Target, a bacterial PAS fold-4 domain-containing protein (possibly just one domain of it): MSFSKEIQVILARQLASCLAMPILMADIEGTLVFYNEPAEAILNQRFEETGEMPATEWVNLFAIADEERNLIPPDERPMSLALTKRQPVSRTVWIRTGADTGRHVSITAFPLIGQAGKFLGAMMIFWEI

Starting design, a 63-residue minibinder: NPLEIMTEEEVIAEAERLGRYVVSHMPPGASPERRRRVARIVARTHLLIYRAEDAEKEAIRAQ

Folding the sequences together gives this model.
């Protein structure tokens, strides 16, 4: 329900403000429902301008690559794996937002799970290396 | 599924394990104090989300 989704987003924003680290949150459908100011700097996007983005949109705004610079398919990205496998996933990648060489980051994505194992979505925290 | 039906103690332990998991993948330059803060906040937020859904369900049932 929209009520449950709203509470989860509010709490995720509280986490983001406390940590001052790049953070993204996605719902069960993979829609990016929130990302904070530190994440905007790495993604070269502003949440105020984009708002929520379906997975098909935001995976096209960024290309991510492994340590050998091979592109990582959308369904193998850390956020996608956390959503499909419902397990924490961590990986070091390059994030590119256009023609530049990109940002080297460590990504940790994890599922958000409520009572009775109800799947609520996933969160991603990342650090530039 | 480790979070499906859990006692309060088990939920706390799972949240703390998640906090440690996140910290174990931080870059090596983070201070011990920053690592402890990250672990604590990740665990607390996980618990708050878990408990918020419970409180929401309880409020709906009471209506």
């Amino acid at each position: 329900m929209s009520f449950s989704k709203e509470i989860q987003v509010i709490l995720a924003r509280q986490l983001a403000s406390c940590l001052a680290m790049p953070i993204l949150m996605a719902d069960i459908e993979g829609t990016l429902v929130f990302y904070n100011e530190p994440a905007e700097a790495i993604l070269n996007q502003r949440f105020e301008e984009t708002g929520e983005m379906p997975a098909t949109e935001w995976v096209n705004l960024f290309a991510i690559a492994d340590e050998e610079r091979n592109l990582i398919p959308p369904d193998e990205r850390p956020m996608s794996l956390a959503l499909t496998k419902r397990q924490p996933v961590s990986r070091t990648v390059w994030i590119r937002t256009g023609a530049d060489t990109g940002r080297h980051v460590s990504i940790t994505a994890f599922p958000l799970i409520g009572q009775a194992g109800k799947f609520l979505g996933a969160m991603m925290i990342f650090w530039e290396i | 599924n480790p979070l499906e039906i859990m006692t309060e103690e088990e939920v706390i332990a799972e949240a703390e394990r998640l906090g440690r998991y996140v910290v174990s993948h931080m870059p090596p330059g983070a201070s011990p104090e920053r690592r402890r803060r990250v672990a604590r906040i990740v665990a607390r937020t996980h618990l708050l989300i878990y408990r918020a859904e419970d409180a929401e369900k309880e409020a709906i049932r009471a209506q």

The site on the target spans a helical stretch (I7, Q8, L11, A12, L15), a loop (L19 to M21) and neighboring strands. The strands present hydrophobic side chains such as F110, L112, I125 and W127, with P88 and S90 toward one side and G114, Q115 and K118 toward the other. The starting binder lays its first helix near target P88 and F110, and runs its second from target M21 to Q115.

All structures and binding effects here are a prediction model's presumably reasonable guesses, not measurements. Each round makes a replacement in the working design, the best binder so far, and is compared with it.

## Round 1: L3F

Binder L3, in the N-terminal loop, only grazes target A116 and G117. With phenylalanine there, the design ranks about the same. The ring rests against target R86 instead, but a contact made from a probably mobile tail may be worth little. The starting sequence remains the working design.

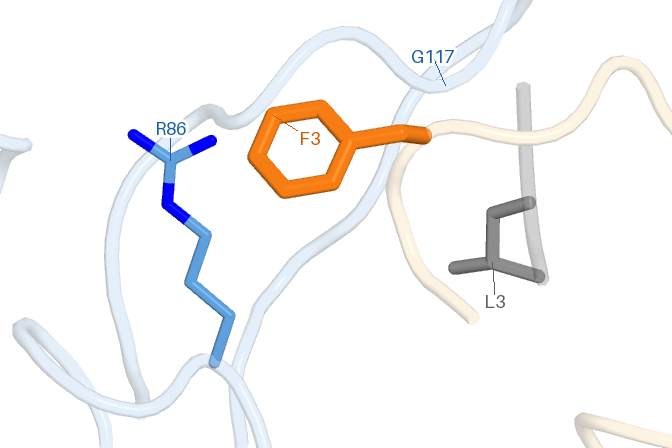
L3F near target R86 and G117, with the old binder laid onto the new pose, the old side chain gray, the new one orange and target residues blue. Each close-up shows one of several predicted models, with close polar atoms joined by dashes; the text goes by what most predictions agree on, which may be fewer bonds.

## Round 2: I41V

I41, on the binder's second helix, lies against target L19. Shortening it to valine is expected to leave affinity unchanged. Valine still reaches L19, so the extra carbon of isoleucine seems dispensable at this stage. I41 stays.

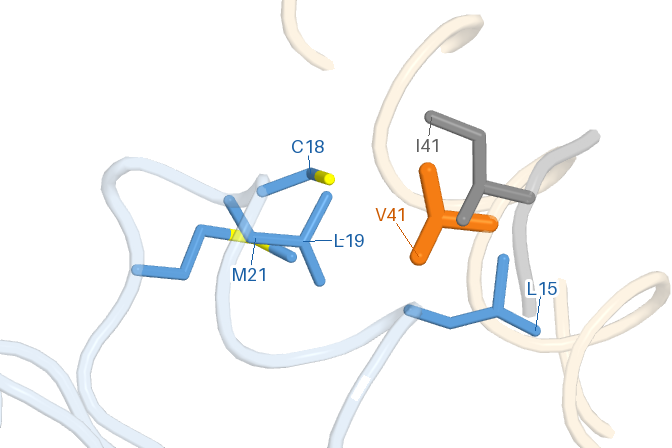
I41V with target L15, C18, L19 and M21.

## Round 3: V42I

Next along that helix, binder V42 is in marginal contact with target I125. By the model, the isoleucine variant is about as likely to bind. The longer side chain does settle against I125, suggesting spare room that there is little reward for filling. Valine is retained.

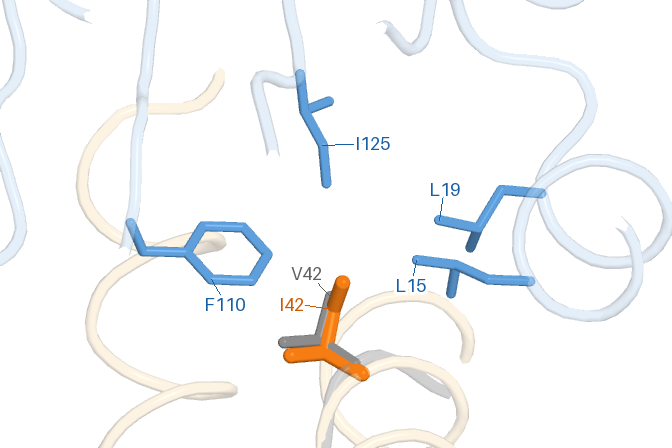
V42I with target L15, L19, F110 and I125.

## Round 4: E4L

Binder E4, in the N-terminal loop, brushes target A116 and G117. Exchanging its charge for a leucine is predicted to have little effect on binding. Leucine only skims A116, and binder E56 loses its packing against target S4. The tail apparently gives a hydrophobic group little to cover, and the replacement is dropped.

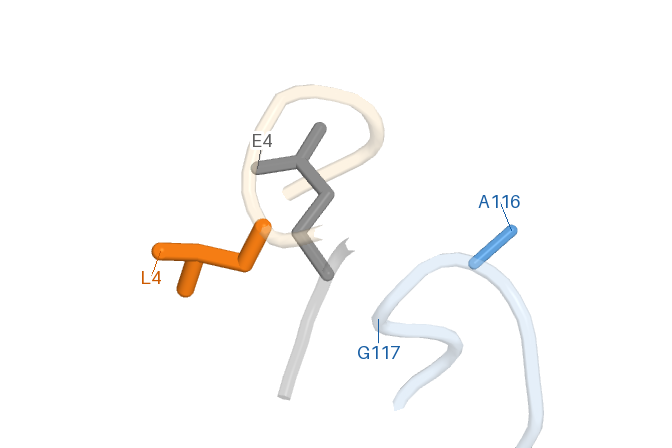
E4L beside target A116 and G117.

## Round 5: Y21E

Y21, on the binder's first helix, rests against target P88 and T108 and hydrogen-bonds to the backbone of S90. Replacing it with glutamate is predicted to boost binding by a large margin, and Y21E becomes the working design.

Of the tyrosine's partners, glutamate keeps only P88, and the pose shifts. Binder V22 and H25 now also lie against P88, and the H25 backbone hydrogen-bonds to target S90. In exchange, binder L18 leaves target F110, V22 leaves W127, and H25 gives up its packing against S90. Since glutamate gains no partner itself, a plausible reading is that the bulky ring was holding the helix in a less favorable position. Whether the negative charge also matters is unresolved.

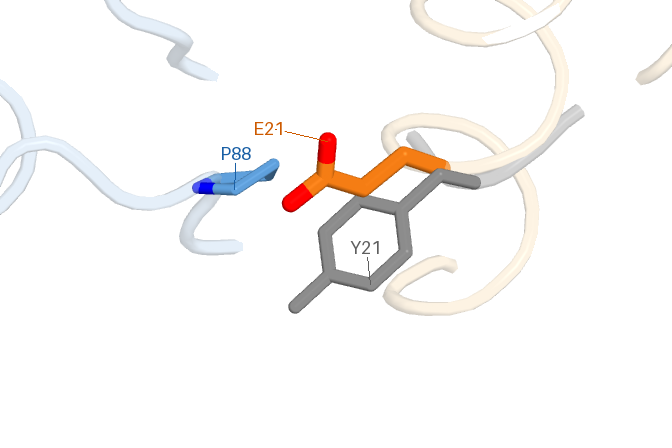
Y21E next to target P88, with the old binder laid onto the new pose.

## Round 6: R34M

Binder R34, early in the second helix, lies across target M21 and W127. With methionine in its place, the ranking hardly moves. Both contacts persist, and binder E56 gains a hydrogen bond to target S4. Methionine probably mimics the hydrocarbon stem of arginine, with the charge counting for little. The working design keeps R34.

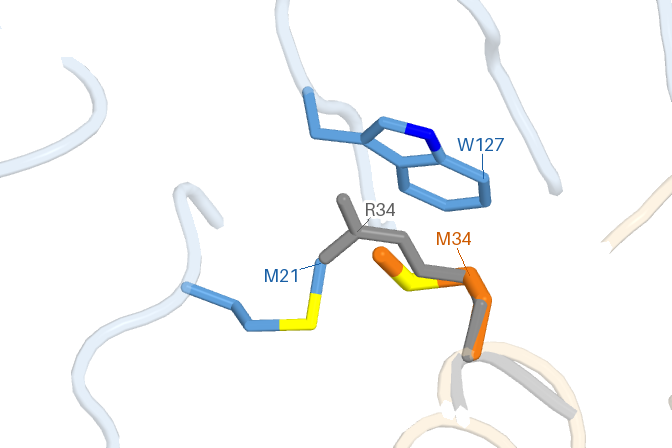
R34M with target M21 and W127.

## Round 7: D54N

Toward the far end of the second helix, binder D54 hydrogen-bonds to target Q115. The change to asparagine is expected to enhance affinity, and it is carried forward, making the working design Y21E/D54N.

The hydrogen bond to Q115 remains, while binder E56 loses contact with target F3, so the contacts alone do not explain the gain. Possibly a neutral amide, which can both donate and accept hydrogen bonds, suits the glutamine better and costs less to take out of water than a carboxylate.

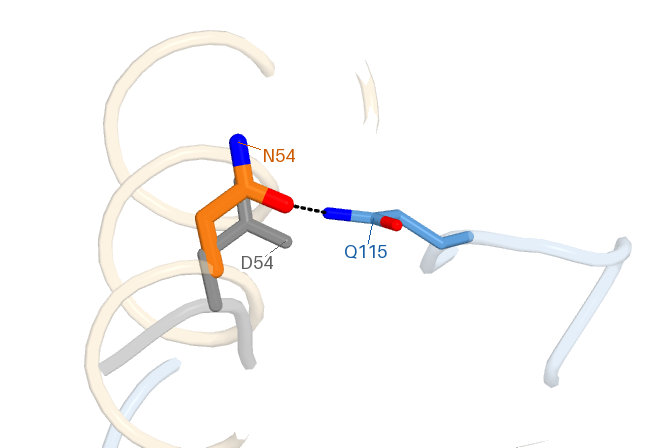
D54N beside target Q115.

## Round 8: P27L

P27, in the loop between the binder's first two helices, sits just within reach of target S90. Leucine here ranks level with the working design. It contacts target S90 and R91, while binder L48 picks up target Q14 and A52 picks up I7. Added contact with this polar edge may be too exposed to help, and proline stays.

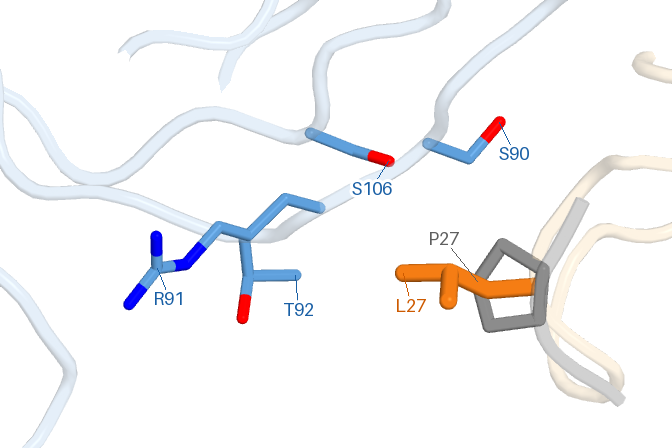
P27L with target S90, R91, T92 and S106.

## Round 9: A52S

Binder A52, on the second helix, sits against target Q8. Adding a hydroxyl to make serine is predicted neither to boost nor to diminish binding. Serine keeps the contact and hydrogen-bonds to Q8, as binder E56 now does too. Such bonds may merely replace ones to water, and the replacement is not kept.

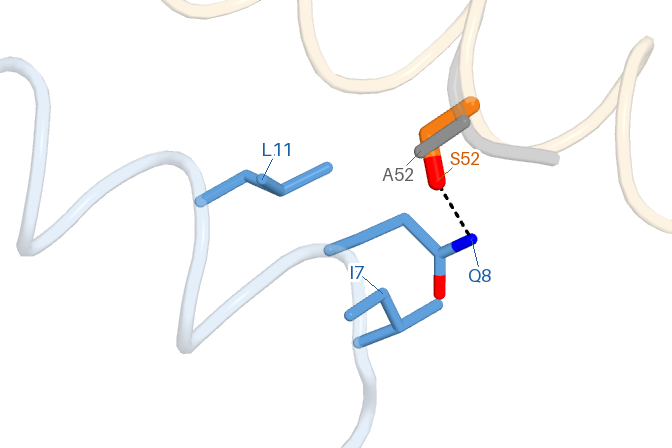
A52S with target I7, Q8 and L11.

## Round 10: E56D

One helical turn further on, binder E56 has only glancing contact with target I7 and Q8. The shorter aspartate is expected to give similar affinity. It has no consistent partner on the target, and binder V38 loses contact with target I125. Position 56 seems to contribute little in this pose, and it remains glutamate.

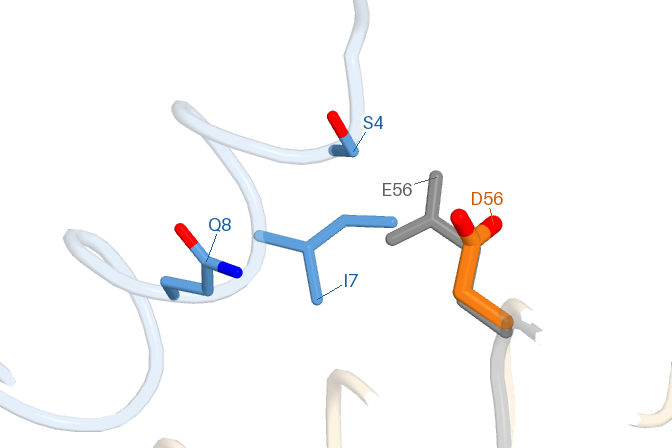
E56D near target S4, I7 and Q8.

## Round 11: R34M

Methionine is tried again at binder position 34, now with N54 present and the arginine resting on target W127 alone. The variant is no more or less likely to bind, by the model. Methionine reaches both target M21 and W127. Binder R44 trades target L15 for a hydrogen bond to Q14, L48 also meets Q14, and V38 leaves I125. These exchanges may cancel out, and R34 is retained.

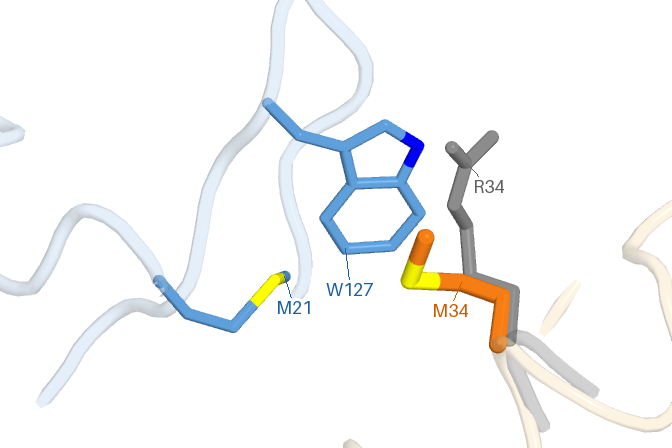
R34M against target M21 and W127.

## Round 12: R34H

The same binder arginine, lying against target W127, is replaced with histidine. This design ranks about where the working design does. Histidine both contacts and hydrogen-bonds to W127. Binder R44 moves from target L15 to C18 and a hydrogen bond with Q14, and T45 meets target L11. Arginine, methionine and histidine all cover the tryptophan, which may be all this position needs. Histidine is not adopted.

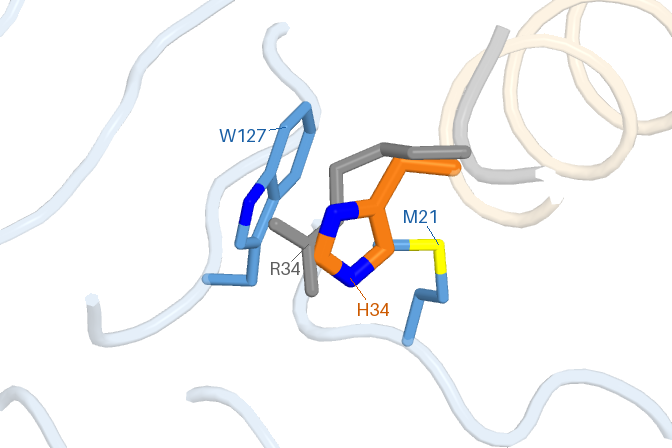
R34H with target M21 and W127.

## Round 13: Y50F

Binder Y50, on the second helix, lies over target G114 and Q115, and its backbone hydrogen-bonds to Q115. Removing the hydroxyl leaves predicted binding essentially as it is. Phenylalanine preserves all these contacts, which suggests that the ring and main chain do the work. The working design keeps tyrosine.

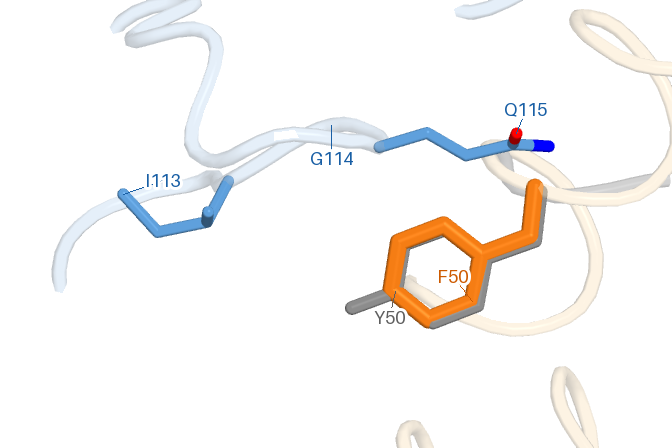
Y50F with target I113, G114 and Q115.

## Round 14: I49L

On the same helix, binder I49 nestles among target Q8, L112 and L120. Its isomer leucine is expected to bind with much the same affinity. The partners are unchanged, while binder Y50 gains a hydrogen bond to the backbone of target I113 and E53 loses contact with G114. This largely hydrophobic spot appears to accept either branching pattern, so I49 stays.

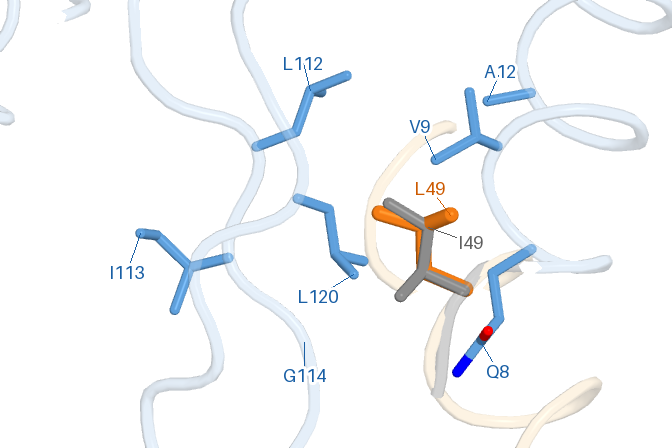
I49L among target Q8, V9, A12, L112, I113, G114 and L120.

## Round 15: E56S

Binder E56, at the fringe of target I7 and Q8, is replaced with small, uncharged serine. The model finds binding about equally likely. Serine just grazes I7, and binder V38 again loses target I125. Taken with the aspartate result, this suggests that neither length nor charge matters much here. E56 is left in place.

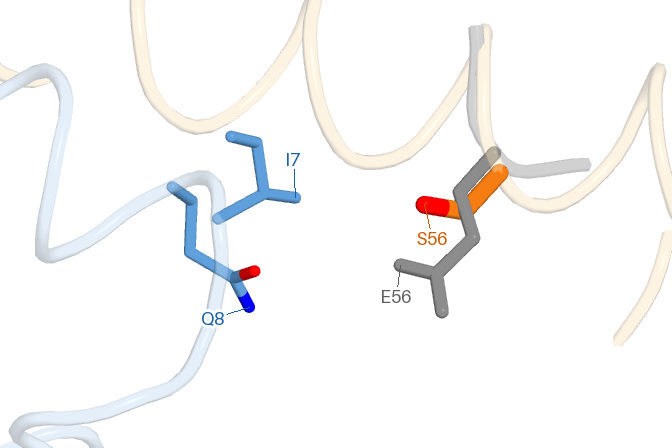
E56S near target I7 and Q8.

## Round 16: V22T

V22, on the binder's first helix, touches target P88 and F110. Threonine, similar in shape but with a hydroxyl in place of a methyl, ranks about equally. It holds both contacts, so shape may count for more here than a wholly nonpolar surface. Valine remains in the working design.

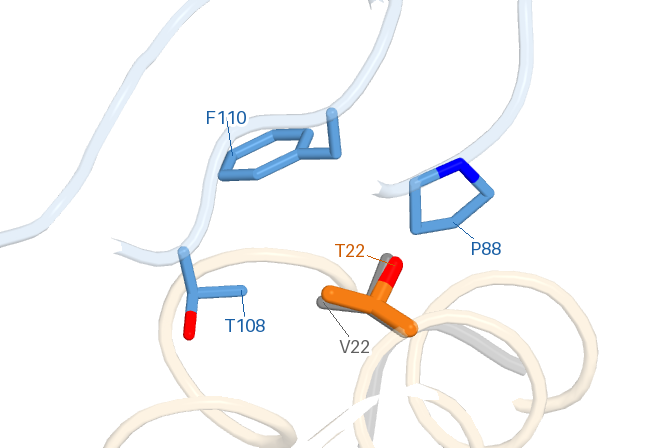
V22T with target P88, T108 and F110.

## Round 17: E53Q

Binder E53, on the second helix, lies along target G114 and Q115 and hydrogen-bonds to the Q115 backbone. Neutralizing it to glutamine is predicted to make no real difference to binding. The packing and hydrogen bond both survive. Although E53 forms a salt bridge with target K118 in the starting design, its charge appears unnecessary in the present pose. The replacement is set aside.

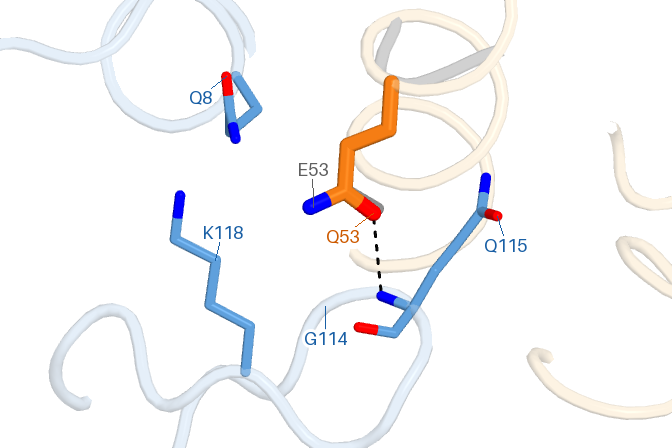
E53Q with target Q8, G114, Q115 and K118.

## Round 18: V38I

Binder V38, on the second helix, sits against target I125 and W127. Enlarging it to isoleucine is not expected to change affinity appreciably. Isoleucine meets the same residues, so valine probably covers this patch well enough already, and it is kept.

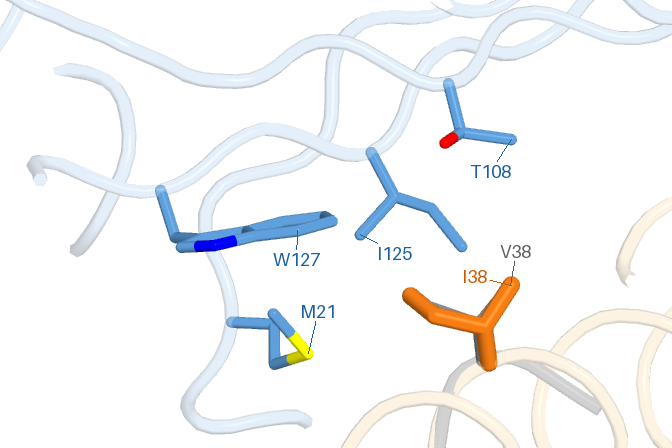
V38I with target M21, T108, I125 and W127.

## What the target wants

The best design overall is Y21E/D54N: NPLEIMTEEEVIAEAERLGREVVSHMPPGASPERRRRVARIVARTHLLIYRAENAEKEAIRAQ

It ranks far higher than the starting design, and the model is confident in its interface.

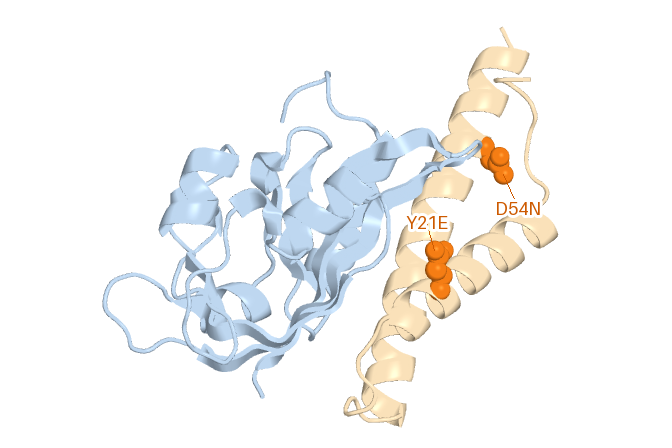
The whole final complex, with the target pale blue, the binder pale orange and the side chains that differ from the start as orange spheres.

The predictions favor a binder whose second helix lays hydrophobic side chains along the site. Binder V38 covers target I125 and W127, I41 covers L19, M21, I23 and I125, V42 meets F110, L48 meets L11 and L15, and I49 meets L112 and L120. Medium-sized aliphatic residues suit this strip, and the close substitutes tried at 38, 41, 42 and 49 are about equivalent. Binder H46, never varied, adds contact with target F110, L112 and I113 and a hydrogen bond to the I113 backbone. Position 34 can cover target W127 with arginine, methionine or histidine.

Around target G114 and Q115, the modelled interface uses an aromatic ring at binder position 50, glutamate or glutamine at 53, and hydrogen bonds to Q115 from N54 and K57. Neutral asparagine is favored over aspartate at 54. On the first helix, the largest predicted gain comes from glutamate at 21, which joins a small branched residue at 22 and H25 against target P88.

The predictions argue for avoiding tyrosine at 21 and aspartate at 54. They give no reason to add hydrophobic bulk at binder positions 3, 4 or 27, to add a hydroxyl at 52, or to fine-tune 56, since extra contacts at the rim do not by themselves bring better predicted binding.